Side-chain substitutions in a minibinder against a bacterial adenylyl-sulfate kinase

The binder covers a patch of adenylyl-sulfate kinase where helices lie alongside a β-strand, exposing hydrophobic side chains bordered by charged and polar ones. It is an 81-residue minibinder that meets this surface with its first and third helices. All structures and binding changes described here come from computational prediction, and none has been measured in the laboratory.

Target sequence: MANLIWITGLSGSGKTTIGYEVFKHIKESQKDTVFLDGDTFRDILGNDLGHKLEDRLENARRIHRMCKFLISQDINVICATMSLYSEIHDLNRKMIENYFEIFIECSMDELIRRDQKGLYSQAINGERNDVVGINLVFDKPSDCDLIIENNTKEYLNVKVQNILNLIGETNETR

Starting binder sequence: EDPSSPLRALVAKAVRYIDEAFRYDDDPDDPEALVRAFKEKFDREFFEEDDENGGFDDDEYELLQELIEMLAAMLRNFAEQ

Predicted starting complex, target first:
């Protein structure tokens, strides 16, 4: 049975880095595995959408649909996405049996310090008004399977191993 | 689920074809040519039937096309590094 590993967090939280490392480990032993990056998905399959809440929610629904399709074809999916919406997380949980939800938690102070691509400074300075966590609200996951604190970039291997252990332990008890 | 399902076999083949492309292309001078070759191979293998949508229902066909675009984007991003 294929696994959906949904790794979510705000922009700059490190979700893509952690997700890709998880993907590399799983791909080594399970060749029918893909990595989906939410930014790439939006560029290719969500480029008709704006940046309002409704558009972001629709993009998240499209990601869910692709993940469900791949899982139905017995392809493991590691999905690194900012889609922080309880509606979508509930839908994943309802519709996908082997669903693992991981939240990469990074404090707002640290995200501002990192200021990936100038995103947070631009929002604070009023140059942008579409930044999730500053200008736009999000749903902090309350029912996720694991929270990974990523306020430091150190210990990547430990963080990745914690995710791999979650998936291995759950599969063994099922 | 039937592990010999034609749809499942096709999806798995597409996913593993990307792996082969990543491993053997050490000269990515023309990422768009690489992406085009991938799409042409996949189109020939998946959609060479007389039937509209290659015999898949509308939802399956749409998702399969979306998957191909995502895989092509992954290949392009790799080739541009």
């Amino acid at each position: 049975m294929a696994n959906l590993i949904w790794i979510t967090g705000l922009s700059g939280s490190g979700k893509t880095t952690i997700g890709y490392e998880v993907f590399k480990h799983i791909k080594e032993s399970q060749k029918d595995t893909v990595f989906l990056d939410g930014d790439t998905f939006r560029d290719i399959l969500g480029n008709d959408l704006g940046h309002k809440l409704e558009d972001r929610l629709e993009n998240a629904r499209r990601i869910h649909r692709m993940c469900k399709f791949l899982i139905s074809q017995d392809i493991n999916v590691i999905c690194a996405t900012m889609s922080l919406y309880s509606e979508i997380h509930d839908l994943n949980r309802k519709m996908i049996e082997n669903y693992f939800e991981i939240f990469i938690e990074c404090s707002m102070d640290e995200l501002i310090r990192r200021d990936q691509k100038g995103l947070y400074s631009q929002a604070i300075n009023g140059e942008r008004n579409d930044v999730v966590g500053i200008n736009l609200v999000f749903d902090k996951p309350s029912d996720c399977d694991l929270i990974i604190e990523n306020n430091t970039k150190e210990y990547l291997n430990v963080k990745v191993q914690n995710i791999l252990n979650l998936i291995g332990e759950t599969n063994e008890t099922r | 689920e039937d592990p010999s399902s034609p749809l499942r076999a096709l999806v798995a083949k597409a996913v593993r074809y990307i792996d082969e492309a990543f491993r053997y292309d050490d000269d990515p001078d023309d990422p768009e040519a690489l992406v085009r070759a991938f799409k042409e191979k996949f189109d020939r293998e998946f959609f060479e039937e007389d039937d509209e949508n290659g015999g898949f229902d509308d939802d399956e066909y749409e998702l399969l096309q979306e998957l191909i675009e995502m895989l092509a984007a992954m290949l392009r991003n790799f080739a541009e590094q």

Each step alters the parent sequence, meaning the best design so far, and is compared with it. Substitutions always refer to the binder.

The first step is V11L+R16Q+L63I. In helix 1, V11 rests against target F69, Q73 and I75, and R16 forms a salt bridge with target D32; in helix 3, L63 lies on target R65 and F69. Predicted affinity is lower, and the model finds no reliable placement for the variant. Glutamine cannot keep the charge pair, which may contribute, although the reshaped hydrophobic side chains could matter as well.

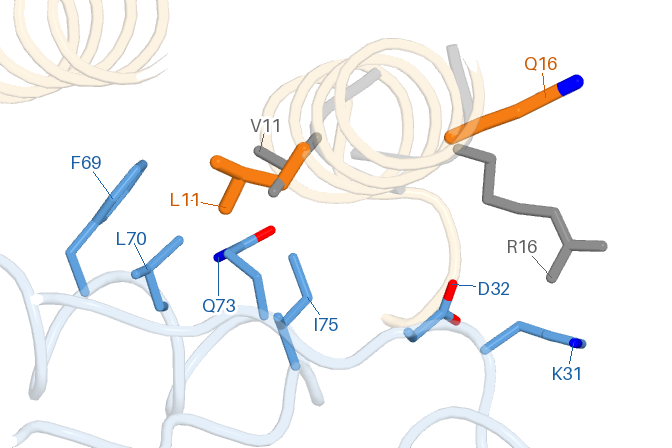
V11L and R16Q near target D32, F69, Q73 and I75, with old side chains in gray, new ones in orange and target residues in blue. Each close-up shows one of several predicted models, with close polar atoms joined by dashes; the text counts only contacts that most of the models share.

D19N+L64V alters an aspartate paired with target K27 and a leucine that grazes target F69. The step is predicted to impair binding, and the bound arrangement is uncertain. Asparagine has nearly the shape of aspartate without its charge, so a lost attraction to the lysine is a plausible cause.

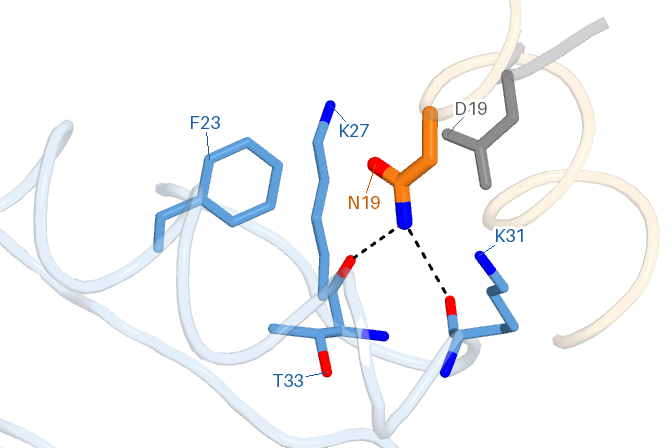
D19N beside target F23 and K27.

In V15M+M70V, the original valine contacts target V34 and I75, and the methionine contacts target F41 and L45. This variant is less likely to bind, by the model, which gives it no dependable pose. Methionine may crowd position 15, or valine may be too short at position 70.

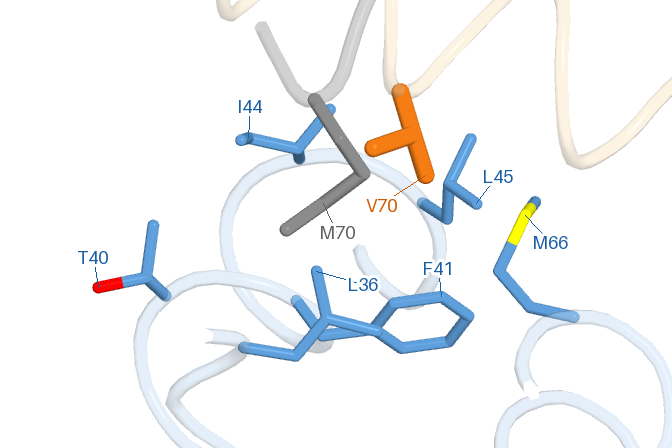
M70V near target F41, I44 and L45.

E40A+E62D changes a helix 2 glutamate with no persistent target contact and a helix 3 glutamate that only brushes target R65. Predicted affinity falls, again without a trustworthy pose. Such sparse contacts do not explain the result.

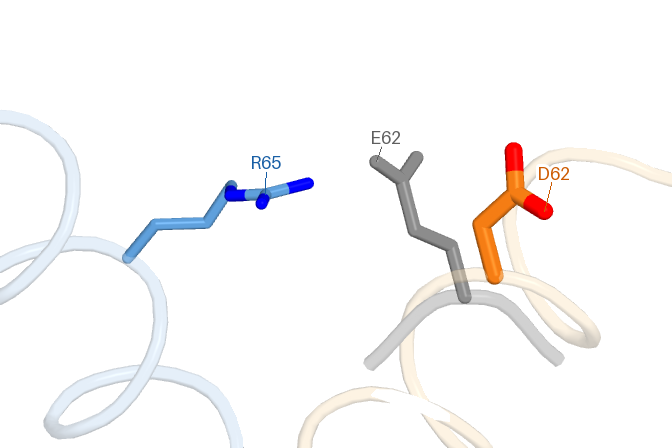
E62D and target R65, with the variant overlaid on the earlier design's pose.

E62K+M70F revisits the glutamate near target R65 and the methionine on target F41 and L45. Predicted affinity is much higher, and the variant becomes the parent sequence. F70 lies against target L36, T40 and F41, whereas K62 makes no lasting contact. Binder L7 gains target F69 as L67 leaves it, and binder E66 loses its salt bridge to target R65. A broad, rigid ring probably fills this hydrophobic site better than methionine, though its effect is not separated from the charge reversal.

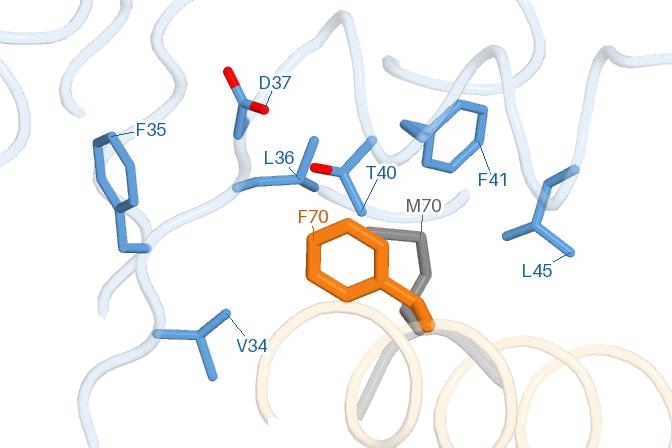
M70F among target L36, T40, F41 and L45.

The next step is R8Y+L67F+F78L. R8 hydrogen-bonds to target Q73 and pairs with target D74, L67 sits on target M66 and L70, and F78 has no regular partner on the target. Binding is predicted to be severely impaired, and no clear pose emerges. Tyrosine gives up the salt bridge, and a ring at position 67 may be too bulky for the leucine's space.

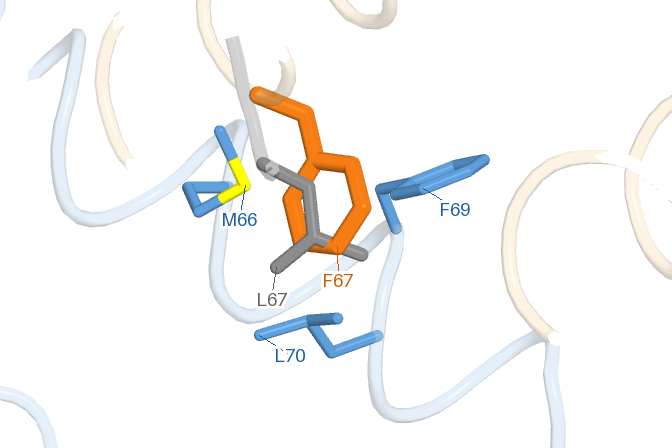
L67F beside target M66, F69 and L70.

V15H+F70Y replaces the valine on target V34 and I75 and the phenylalanine on target L36, T40 and F41. The model rates this variant less likely to bind. H15 moves to target F23 and K27 and hydrogen-bonds to the backbone of target T33. Y70 keeps the ring's contacts and adds hydrogen bonds to the backbone of target F35 and D37, while binder V11 loses target F69 and Q73. The new bonds may not repay the cost of stripping water from polar groups and disturbing the packing of helix 1.

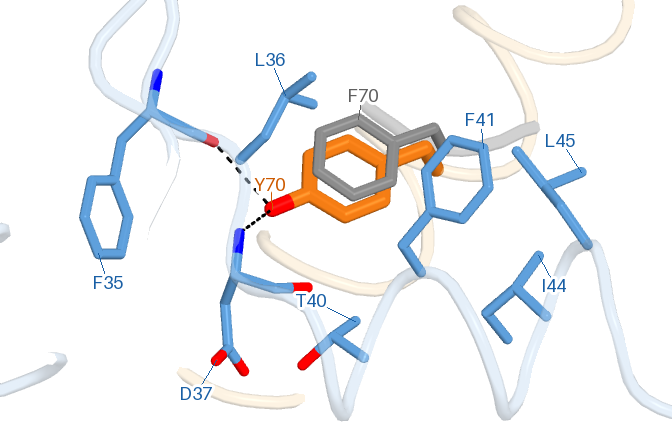
F70Y near target F35, L36, D37, T40 and F41.

D19T+E66F exchanges the partner of target K27 and a glutamate lying against target L45. Predicted affinity drops sharply, and the binder's placement is unresolved. As with asparagine, position 19 loses its charge, but the large ring at position 66 could also be responsible.

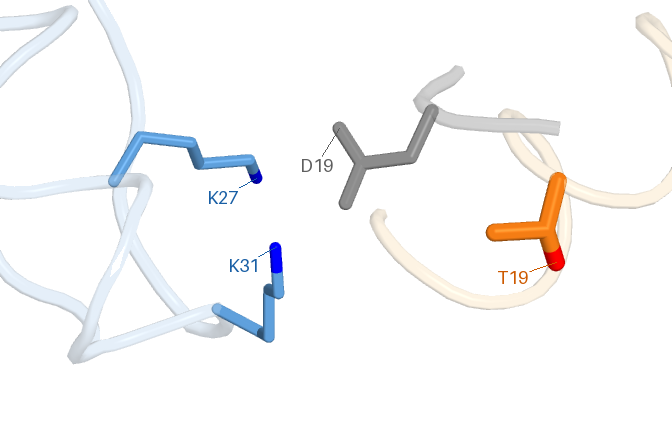
D19T near target K27 and K31, with the variant superimposed on the earlier design's pose.

In E1L+E66P+F70R, the terminal glutamate scarcely reaches target S72, E66 touches target L45, and F70 occupies the site at target L36, T40 and F41. The variant is far less likely to bind, by the model, and has no credible pose. Proline tends to break a helix, and arginine brings charge to a hydrophobic site; either could suffice.

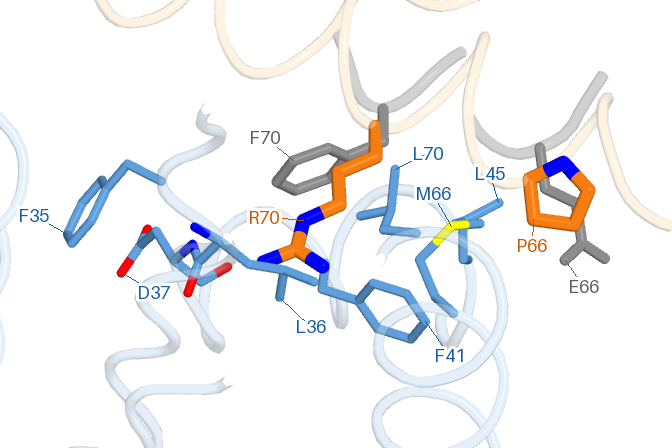
F70R and E66P near target L36, F41 and L45, with the variant laid over the earlier design's pose.

V11I+F78R alters the valine on target F69, Q73 and I75 and a phenylalanine without sustained target contact. The step is predicted to improve binding, and both substitutions enter the parent sequence. I11 keeps the same partners, R78 stays off the interface, and binder V15 loses target V34. Isoleucine may fill the site more fully while retaining valine's β-branch, which the earlier leucine lacks, but an indirect effect of R78 is also possible.

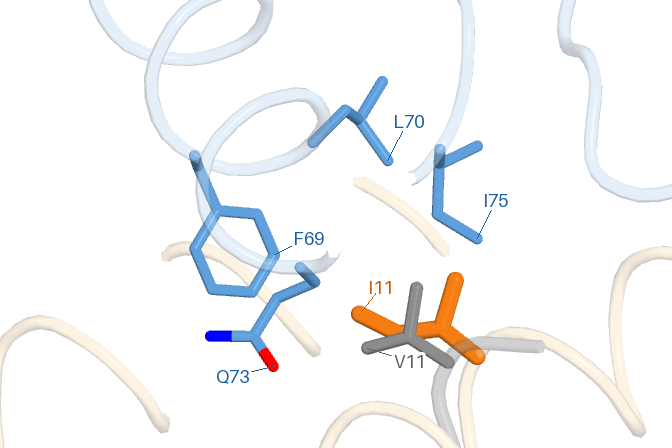
V11I against target F69, Q73 and I75.

P31Y+F70V pairs a change at a helix 2 proline, which has no stable target contact, with replacement of the ring on target L36, T40 and F41. Predicted affinity is much lower. Y31 likewise remains off the interface, and V70 touches target F41 and L45 but not L36 or T40. Valine probably leaves the site underfilled, although losing the proline could affect the fold.

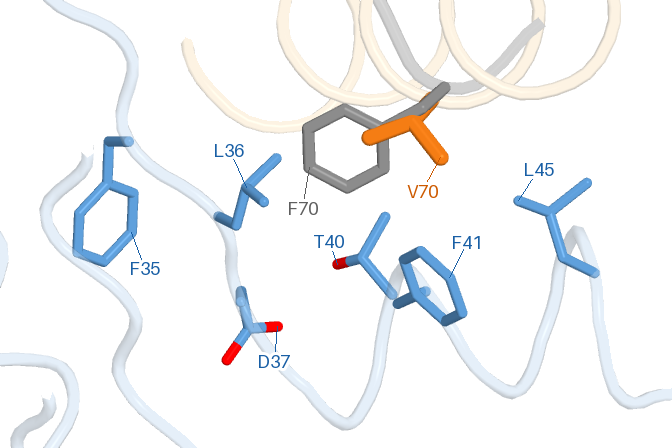
F70V near target L36, T40, F41 and L45.

E66D+M74Q+N77E lies entirely in helix 3, where E66 contacts target L45, and M74 and N77 just reach target F35 and T40, respectively. Predicted affinity rises, making this the new parent sequence. D66 stays on target L45, Q74 hydrogen-bonds to the backbone of target F35, and E77 has no consistent contact. Binder V15 now meets target D32, V34 and I75, while L7 loses target F69 and Q73. Glutamine's amide suits an exposed strand backbone and may account for some of the gain.

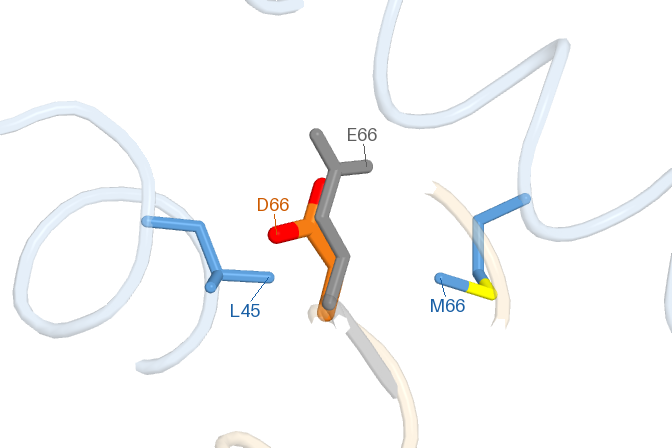
D66 in place of E66, beside target L45 and M66.

E69K+F70V changes a glutamate at the fringe of target I44 and L45, together with the ring on target L36, T40 and F41. The pair is predicted to impair binding greatly. K69 remains peripheral, V70 contacts target F41, I44 and L45, and binder V15 loses target D32 and I75. A second large loss involving F70V, with a different accompanying substitution, strengthens the inference that this site needs a larger side chain.

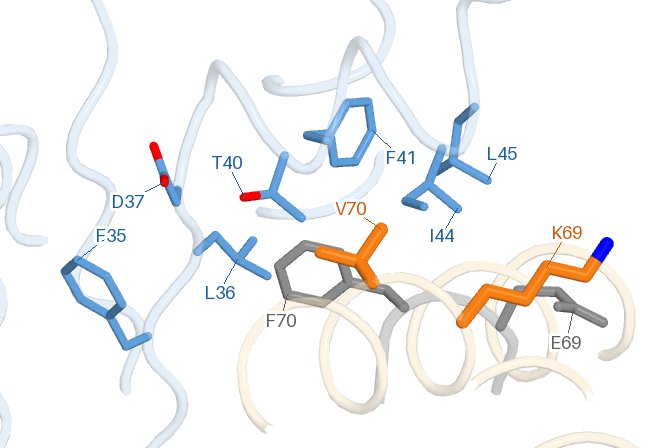
F70V and E69K near target L36, T40, F41, I44 and L45.

In V15Q+L63Y, the valine starts on target D32, V34 and I75, and the leucine on target M66 and F69. By the model, binding becomes much less likely. Q15 trades its packing for a hydrogen bond to the backbone of target T33, Y63 lies on target R65 and F69, and binder R8 and I11 no longer pack against target Q73. Like methionine and histidine, glutamine may be too large for position 15.

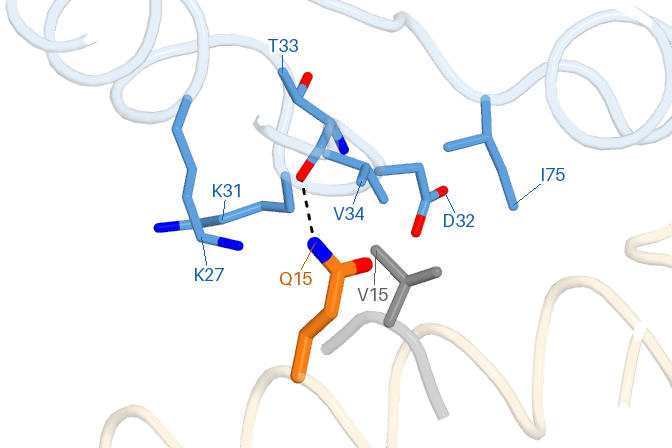
V15Q near target D32, T33, V34 and I75.

L7A+L63Y combines the same substitution of the leucine on target M66 and F69 with shortening of a leucine that now hardly meets target Q73. Predicted affinity is essentially unchanged, and the parent sequence is retained. A7 sits against target Q73, and Y63 again lies on target R65 and F69. Tyrosine thus appears tolerable, which points to V15Q as the main cause of the preceding loss, unless L7A compensates here.

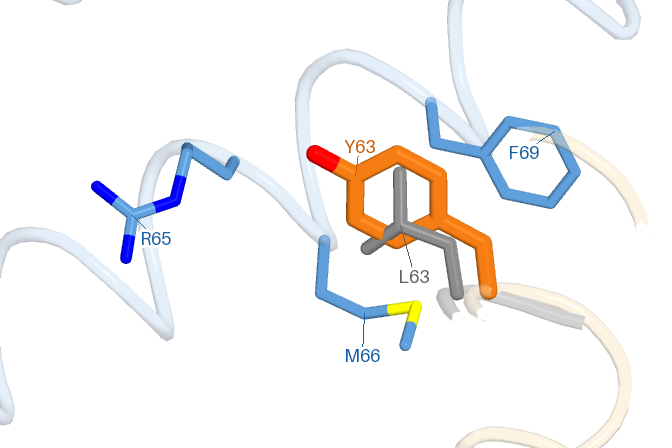
L63Y beside target R65, M66 and F69.

The best design overall carries V11I+E62K+E66D+M70F+M74Q+N77E+F78R. Its predicted affinity is much higher than that of the starting design, and its interface is modelled with confidence.

Final binder sequence: EDPSSPLRALIAKAVRYIDEAFRYDDDPDDPEALVRAFKEKFDREFFEEDDENGGFDDDEYKLLQDLIEFLAAQLRERAEQ

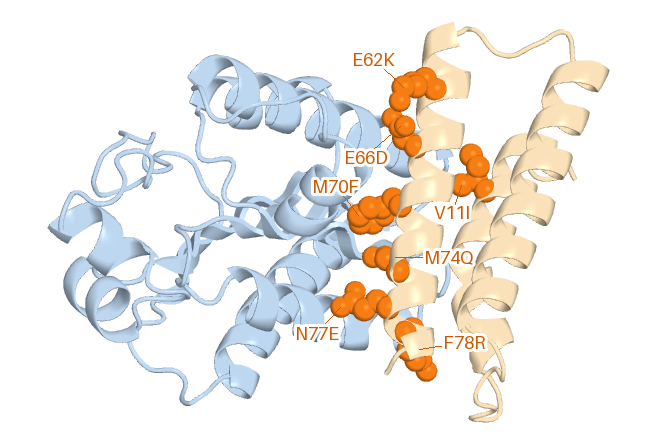
The final complex, with the target in pale blue, the binder in pale orange and side chains that differ from the start as orange spheres.

The predictions favor a hydrophobic center with polar edges, although no substitution was tested alone. On helix 3, they favor phenylalanine at position 70 against target L36, T40 and F41, leucine at 67 against target M66 and L70, and glutamine at 74 beside the target F35 backbone. Position 63 appears to accept leucine or tyrosine on target F69, and a short acidic residue suits 66. On helix 1, they favor isoleucine at 11 against target F69, Q73 and I75, and a compact valine at 15 against target V34 and I75. Binder R8, R16 and D19 supply the opposite charges for target D74, D32 and K27.

The changes to avoid, on the same predictions, are neutralizing those charges, enlarging position 15 or 67, placing proline or a bulky ring at 66, and putting a small, charged or hydroxyl-bearing side chain at 70. Added backbone hydrogen bonds appear to help when existing packing is preserved, and to be a poor exchange when they displace it.